# Designing a minibinder for a bacterial CBS domain protein

The target is a bacterial CBS domain-containing protein, possibly represented here by just one domain.

Target sequence: MRIADILRKKGSHVITIQPQKTVWDAIQTLNEHKIGAAVVTDADGRVVGIISERDILQAAAKQRESIKDLSIADIMTTDLIIGVADDRLDYVMGVMTQNRIRHLPVMEKEELVGIVSIGDVVNANVQQTEFENRRLKDYIHGVTR

The binder is a 63-residue miniprotein.

Starting sequence: EEYVDLEFNGKIYRISKEKLREMAERRLKENGVKEPVDIENEDIAQVAFALFFLRHQKFAALQ

Computed backbone of the complex, before any changes:
């Protein structure tokens, strides 16, 4: 399986937000779309970061006063690794776990085409393993007669 | 514990401070954040509520 397979199931709509927007704006966006992270793009559409629930929670844990009006740029994740749609999921899972990456922006020919989470990758692998195990169990039970 | 009134999307919600702290701690754990949030700070309480309201809990709105 490849990243493209996940993106086909999730749909092609990528939620983005600009880095000068506030943390409150980010929360509204995440709630509206029921997502855990959004890609941060500049005015030219270039990926400059990821803003996630984790980023916001970390900032809330460290701040003593106002957090709602901080800019997304102040707290977003900027140490990014970029995936491509043709990357294999077993490879991607290795990269994400080794580098402790929770979200991976996906590019195709310099165009942002999606975002995948470690949960998306894990869920896809679990579903495939469960299908393979079910087929093995059905074969074993069928042979017993 | 005492209640706090929190505004989200033009509606006011009343939630106990203990329940809000419990929700925040659960989300912190799920996100690997080890430090607690200070829900006595109004902005932080508002942020915590907004992050959790639509994902995990149903709350009765005040009018």
């Amino acid at each position: 399986m490849r990243i493209a397979d996940i993106l086909r199931k999730k749909g092609s709509h990528v939620i983005t937000i600009q880095p000068q927007k506030t943390v409150w704006d980010a929360i509204q966006t995440l709630n509206e779309h029921k997502i855990g992270a959004a890609v941060v793009t500049d005015a030219d559409g270039r990926v400059v970061g990821i803003i996630s629930e984790r980023d916001i929670l970390q900032a809330a844990a460290k701040q003593r006063e106002s957090i709602k009006d901080l800019s997304i740029a102040d707290i977003m994740t900027t140490d990014l690794i970029i995936g491509v749609a043709d990357d294999r999921l077993d490879y991607v899972m290795g990269v994400m776990t080794q580098n402790r990456i929770r979200h991976l922006p996906v590019m195709e020919k310099e165009e942002l085409v999606g975002i995948v989470s470690i949960g998306d990758v894990v869920n896809a692998n679990v579903q495939q393993t469960e299908f393979e195990n079910r087929r093995l169990k059905d074969y074993i039970h069928g042979v017993t007669r | 514990e005492e209640y706090v009134d929190l505004e989200f999307n033009g509606k006011i919600y009343r939630i106990s401070k203990e329940k809000l702290r419990e929700m925040a701690e659960r989300r912190l754990k799920e996100n690997g954040v080890k430090e607690p949030v200070d829900i006595e700070n109004e902005d932080i309480a508002q942020v915590a509520f907004a992050l959790f309201f639509l994902r995990h809990q149903k709350f009765a709105a005040l009018q």

The target's site is largely helical. It offers nonpolar side chains, including Trp24, Ile27, Ile56 and Leu57, alongside charged Glu53 and Arg54 and a loop carrying Ser66, Ile67 and Lys68. The binder meets it mainly with two helices and the loop between them.

Every structure and binding outcome here is computed, and none is measured. Each design is compared with the baseline, the best design up to that point.

## Aspartate 43 to glutamate and histidine 56 to tyrosine

In this variant, the binder's predicted hold on the target is stronger. Asp43, in the binder's second helix, hydrogen-bonds to target Ser66 and lies against Lys68. Glu43 instead touches target Ala60 and Ser66 and hydrogen-bonds to the backbone of Ile67, plausibly thanks to its extra carbon. Binder loop position 56 makes no lasting contact either way. The pose also shifts, so neither replacement can be credited alone. This design becomes the baseline.

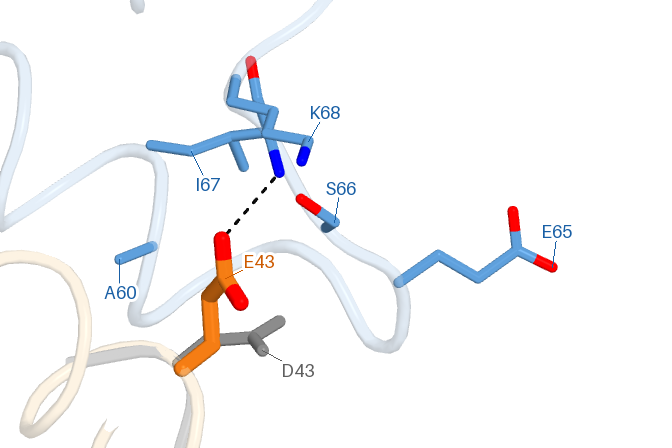
Aspartate 43 to glutamate near target Ala60, Ser66, Ile67 and Lys68, with the old binder overlaid on the new pose, the old side chain gray, the new one orange and target residues blue. These views use one predicted model apiece and draw its polar contacts as dashes; the text follows the consensus of the predictions, so the two can differ.

## Glycine 32 to methionine and phenylalanine 52 to histidine

This pair is predicted to be strongly unfavorable for binding. Phe52, in the binder's second helix, rests against target Glu53 and Leu57, whereas the smaller, more polar histidine loses touch. Binder loop position 32 only grazes the target as either residue, and the pose shifts. Losing the phenyl ring may be costly, but so may losing glycine's flexibility. The baseline stays.

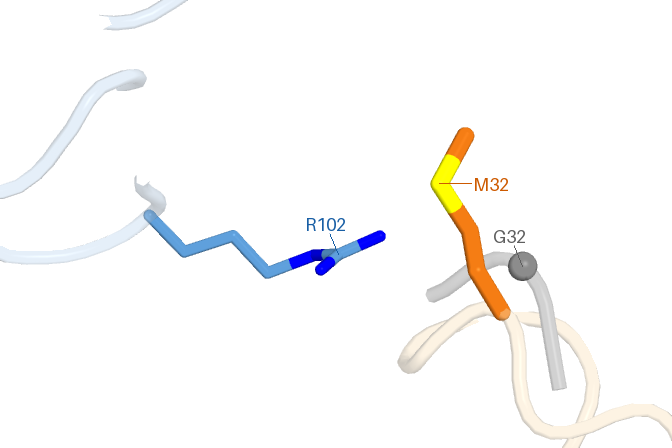
Glycine 32 to methionine near target Arg102, with the old binder overlaid on the new pose.

## Alanine 50 to glycine

With this replacement, the modelled complex seems much more loosely bound. Position 50, in the binder's second helix, keeps its backbone hydrogen bond to target Asn31. However, the pose shifts, and binder Phe8 leaves target Trp24 while binder Arg27 leaves Glu53. Glycine can loosen a helix, which may matter in this particular baseline, but the local contacts do not explain the loss. Alanine is kept.

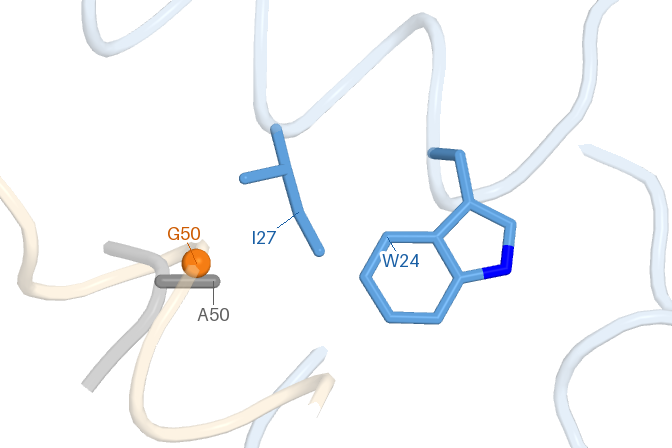
Alanine 50 to glycine near target Trp24 and Ile27.

## Leucine 28 to alanine, asparagine 31 to leucine and glutamate 42 to lysine

Given these replacements, the binder is expected to bind the target better. In its first helix, Asn31 makes a backbone-to-backbone hydrogen bond with target Gly119. Leu31, in a shifted pose, lies against target Glu53 and Arg54 and bonds to Arg54 through its backbone. Charged side chains have nonpolar stems, which may suit leucine.

Shrinking binder Leu28 gives up packing with target Arg54 and leaves only a brush with Leu57. Position 42, in the second helix, stays out of contact. The individual contributions are unresolved, and all three replacements enter the baseline.

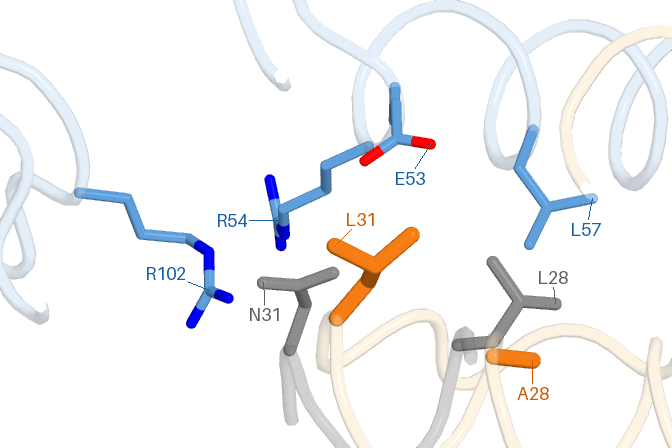
Asparagine 31 to leucine and leucine 28 to alanine near target Glu53, Arg54, Leu57 and Arg102, with the old binder overlaid on the new pose.

## Leucine 31 to asparagine and glutamate 43 to aspartate

The predicted hold on the target is much weaker in this variant. Binder Asn31 retains leucine's contacts and adds target Leu57, but with a polar amide. Binder Asp43 still bonds to the backbone of target Ile67, yet loses the hydrogen bonds to Ser66 and the Lys68 backbone. The shorter acid may engage this loop less well, though either reversal could be responsible. Neither is kept.

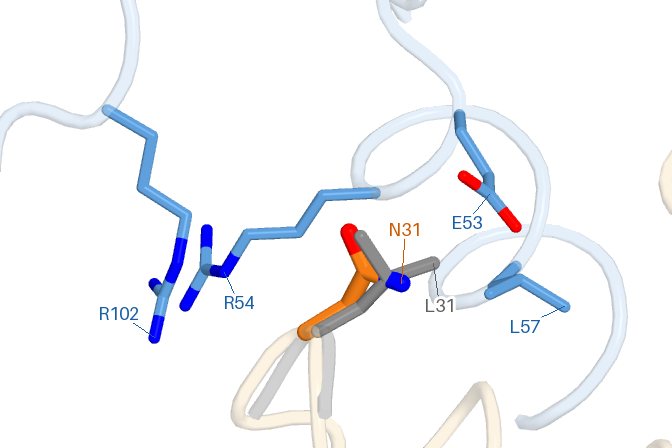
Leucine 31 to asparagine near target Glu53, Arg54, Leu57 and Arg102.

## Valine 37 to threonine and leucine 51 to phenylalanine

These replacements are computed to be very unfavorable for binding. Binder loop position 37 touches target Leu57 as either residue. Leu51, in the binder's second helix, nestles against target Glu53, Ile56 and Leu57, while phenylalanine gives up Leu57 and reaches Ile27 and Leu30. The rigid ring may fit poorly, although threonine's added polarity could also contribute. The baseline is unchanged.

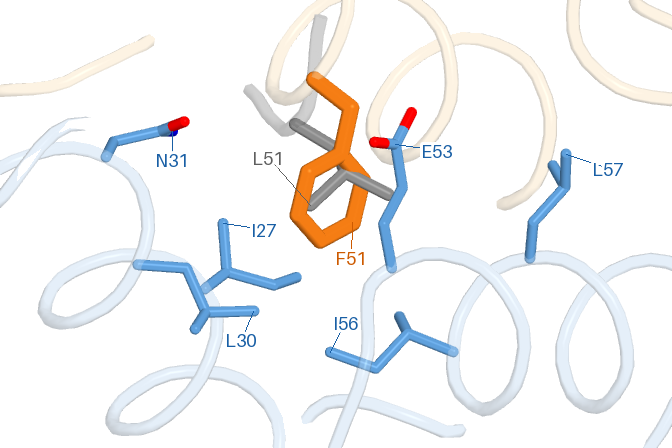
Leucine 51 to phenylalanine among target Ile27, Leu30, Glu53, Ile56 and Leu57.

## Valine 33 to proline, glutamate 35 to proline and glutamine 46 to tryptophan

The predicted complex seems far more loosely bound, and no reliable pose emerges. In the baseline's connecting loop, Val33 meets target Leu57 and Gln58, and Glu35 forms a salt bridge with target Lys62. Binder Gln46, in the second helix, leans on target Trp24. The prolines remove the acid and may distort the loop, while tryptophan adds bulk, but the cause is uncertain. The design is set aside.

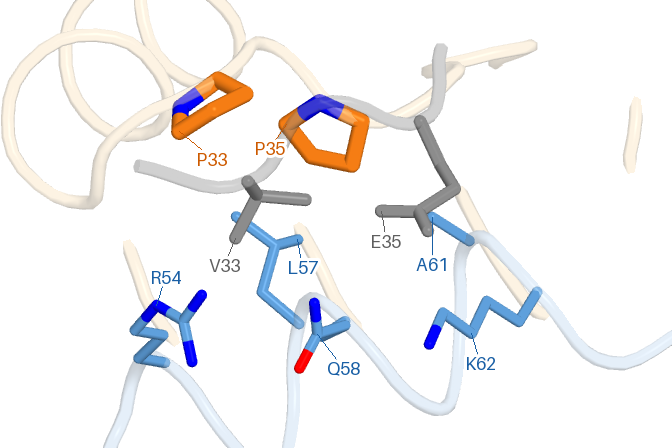
Glutamate 35 and valine 33 to proline, overlaid on the baseline pose near target Leu57, Gln58, Ala61 and Lys62.

## Valine 33 to asparagine and arginine 55 to lysine

With this pair, the binder will likely bind the target worse. Binder Asn33 gains a hydrogen bond to target Gln58 but loses Leu57, a natural partner for valine. Arg55, just beyond the binder's second helix, bonds to the backbone of target Ile35 and forms a salt bridge with Glu53. Lysine keeps the charge but sustains neither interaction. Either replacement could account for the decline, and both are dropped.

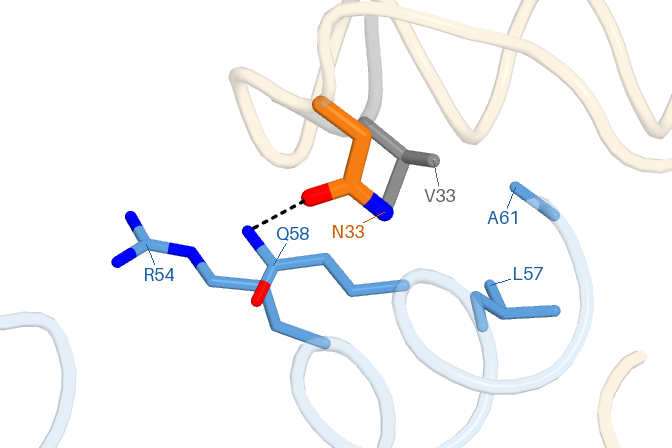
Valine 33 to asparagine near target Leu57 and Gln58.

## Valine 37 to threonine and alanine 50 to valine

In this variant, the predicted hold is essentially unchanged. Binder Thr37 again touches target Leu57. Binder Val50 trades contact with target Trp24 and a backbone bond to Asn31 for packing against Ile27 and Asn31. Unless valine masks a penalty, threonine is tolerated, which points to Phe51 as the likelier cause of the earlier loss. The baseline stays.

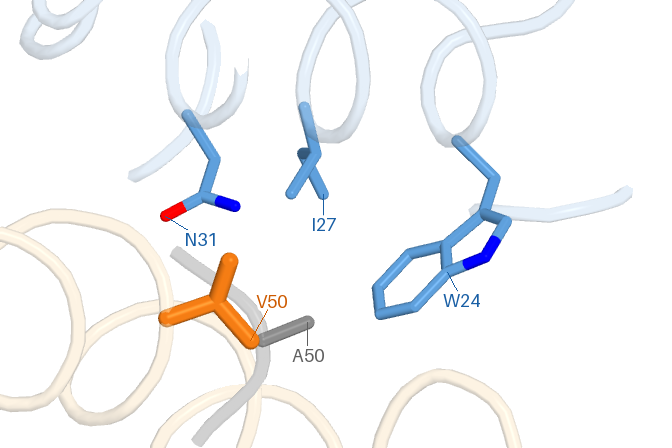
Alanine 50 to valine near target Trp24, Ile27 and Asn31.

## Leucine 31 to asparagine and glutamine 46 to glutamate

This combination is predicted to be unfavorable for binding. Binder Asn31 adds a hydrogen bond to target Glu53, and binder Glu46 leaves target Trp24 for a salt bridge with Lys68. Meanwhile, binder Glu35 loses its bridge to target Lys62. Polar groups must shed water to pair up, so the new bonds may not repay what is lost. Neither replacement is kept.

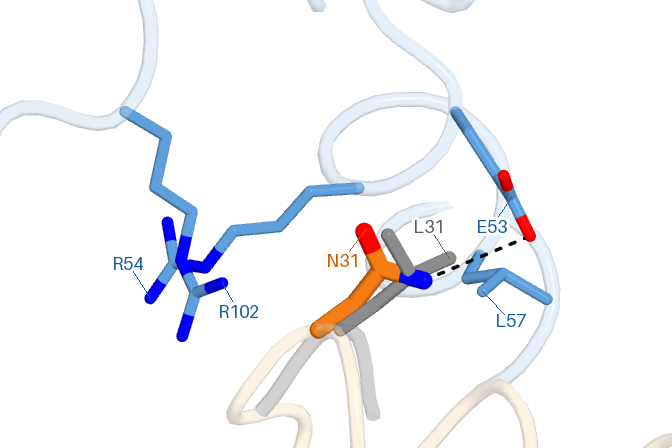
Leucine 31 to asparagine beside target Glu53, Arg54 and Leu57.

## Leucine 31 to serine and glutamine 46 to tyrosine

With these replacements, the modelled complex seems much more loosely bound. Binder Ser31 stays with target Arg54 but no longer reaches Glu53, and binder Tyr46 preserves contact with target Trp24. Elsewhere, binder Lys58 comes close to the like-charged target Lys34. Each design giving up Leu31 has fared worse, suggesting that its nonpolar bulk helps, though each carries a second replacement. The baseline stands.

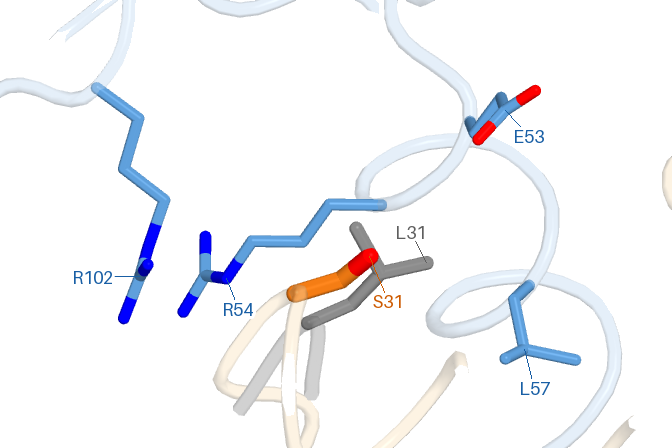
Leucine 31 to serine near target Glu53, Arg54, Leu57 and Arg102.

## Phenylalanine 8 to aspartate, glutamate 43 to arginine and arginine 55 to isoleucine

Given these changes, the binder will likely bind far worse, and the prediction cannot place it with confidence. In the baseline, Phe8 on the binder's first strand touches target Gln28, Glu43 bonds to the target's Ser66 to Lys68 loop, and Arg55 pairs with target Glu53. Arg43 cannot accept hydrogen bonds as glutamate does, and Asp8 swaps a ring for a charge. Blame cannot be assigned among the three replacements, and none is kept.

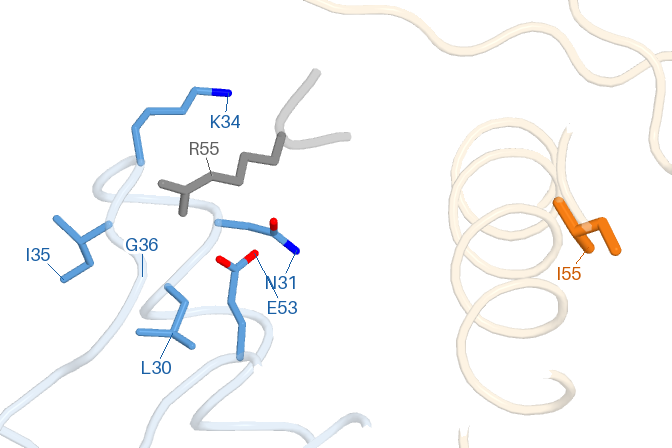
Arginine 55 to isoleucine, overlaid on the baseline pose near target Asn31, Ile35 and Glu53.

## Arginine 55 to proline

In the proline variant, the binder's predicted hold is stronger. Pro55 gives up arginine's bonds to target Ile35 and Glu53 and rests against target Asn31. Along the binder's second helix, Ile44 now meets target Ala61, Gln46 hydrogen-bonds to Lys68, and Val47 reaches Ile56. Proline's constrained backbone may help seat that helix, something lysine and isoleucine would not offer. This replacement acts alone, so it earns the credit and joins the baseline.

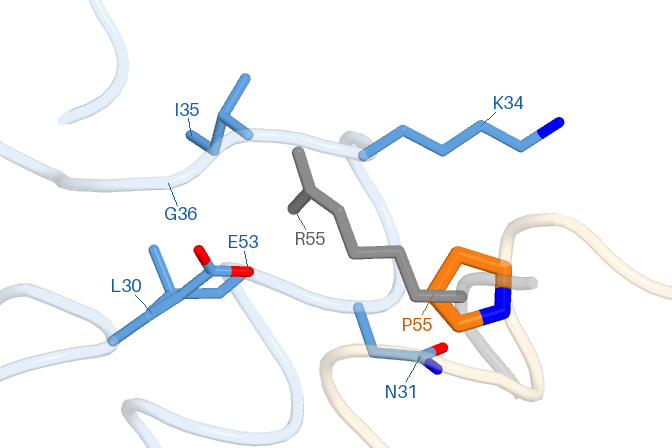
Arginine 55 to proline near target Asn31, Lys34, Ile35 and Glu53.

## Lysine 34 to glutamate

This replacement is predicted to be neutral for binding. Binder loop position 34 has no persistent partner on the target with either charge, which probably explains the tolerance. The bond from binder Gln46 to target Lys68 disappears without evident cost. The baseline stays.

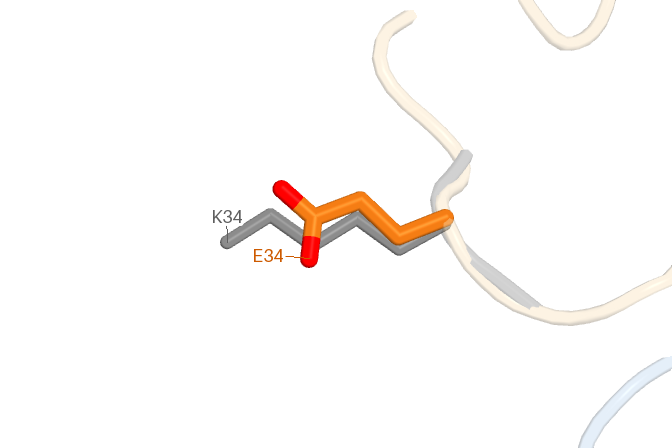
Lysine 34 to glutamate, with no target residue near enough to draw.

## Glutamate 18 to arginine and arginine 27 to alanine

With this pair, the predicted complex seems about as tightly bound. Both positions lie in the binder's first helix, and position 18 stays clear of the target. Ala27 loses arginine's salt bridge with target Glu53 and only skims Leu57. That bridge appears dispensable, unless Arg18 compensates indirectly. Neither replacement is carried forward.

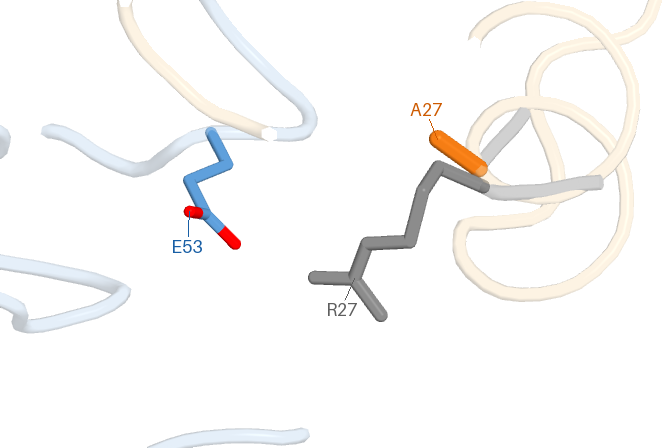
Arginine 27 to alanine near target Glu53.

## Alanine 50 to glycine

Given glycine here, the binder will likely bind no differently. Its backbone hydrogen bond to target Asn31 persists. The same replacement was very costly in an earlier baseline, so the replacements adopted since may steady the pose enough to tolerate it. An outcome in one sequence need not transfer to another. Alanine stays.

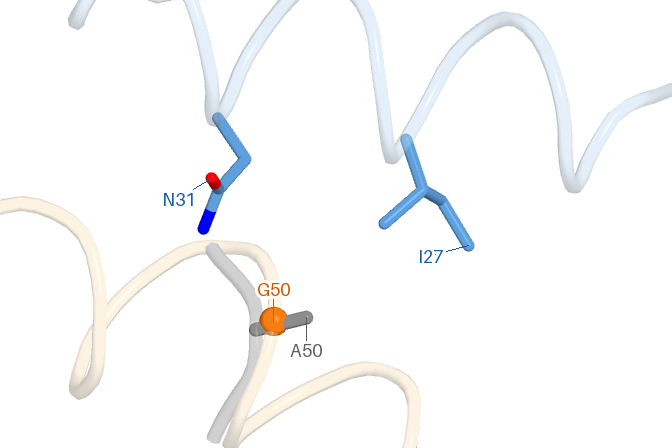
Alanine 50 to glycine near target Ile27 and Asn31.

## The resulting binder

The best design overall is the baseline established by arginine 55 to proline. It also carries Ala28, Leu31, Lys42, Glu43 and Tyr56. It is predicted to bind far better than the starting design, with a confidently modelled interface.

Final sequence: EEYVDLEFNGKIYRISKEKLREMAERRAKELGVKEPVDIENKEIAQVAFALFFLPYQKFAALQ

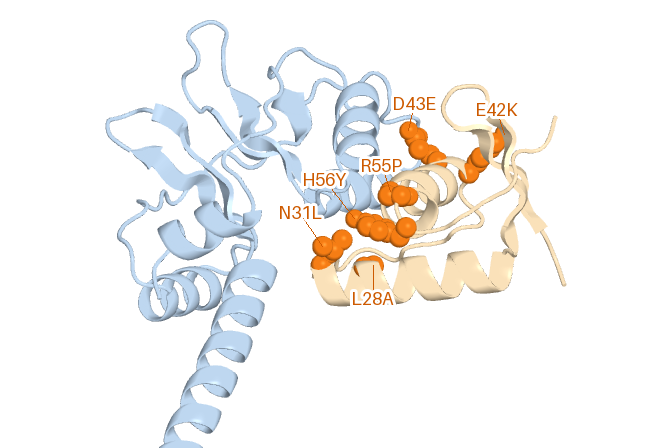
The whole final complex, with the target pale blue, the binder pale orange and side chains that differ from the start as orange spheres.

## What this target wants from a binder

The predictions favor nonpolar coverage of the target's helices. Binder Leu51 and Val47 cover target Ile56, binder Phe52 and Val33 meet Leu57, and binder Phe8 lies against Trp24, Gln28 and Asn31. At binder position 31, they favor leucine against target Glu53 and Arg54.

Among polar contacts, they favor glutamate at binder position 43, reaching the backbone of target Ile67, and the better designs from Leu31 onward keep binder Glu35 paired with target Lys62. Proline at binder position 55 is the only gain traced to a single replacement. Binder positions 18, 27, 34 and 37 appear more forgiving, while tolerance at 50 depends on the rest of the sequence.

The predictions argue against polar residues at binder positions 8, 31, 33 and 52, aspartate or arginine at 43, phenylalanine at 51, and paired prolines in the connecting loop. These cautions all come from combined replacements and remain inferences. Overall, the predictions favor well-fitted packing and backbone hydrogen bonds over simply adding salt bridges.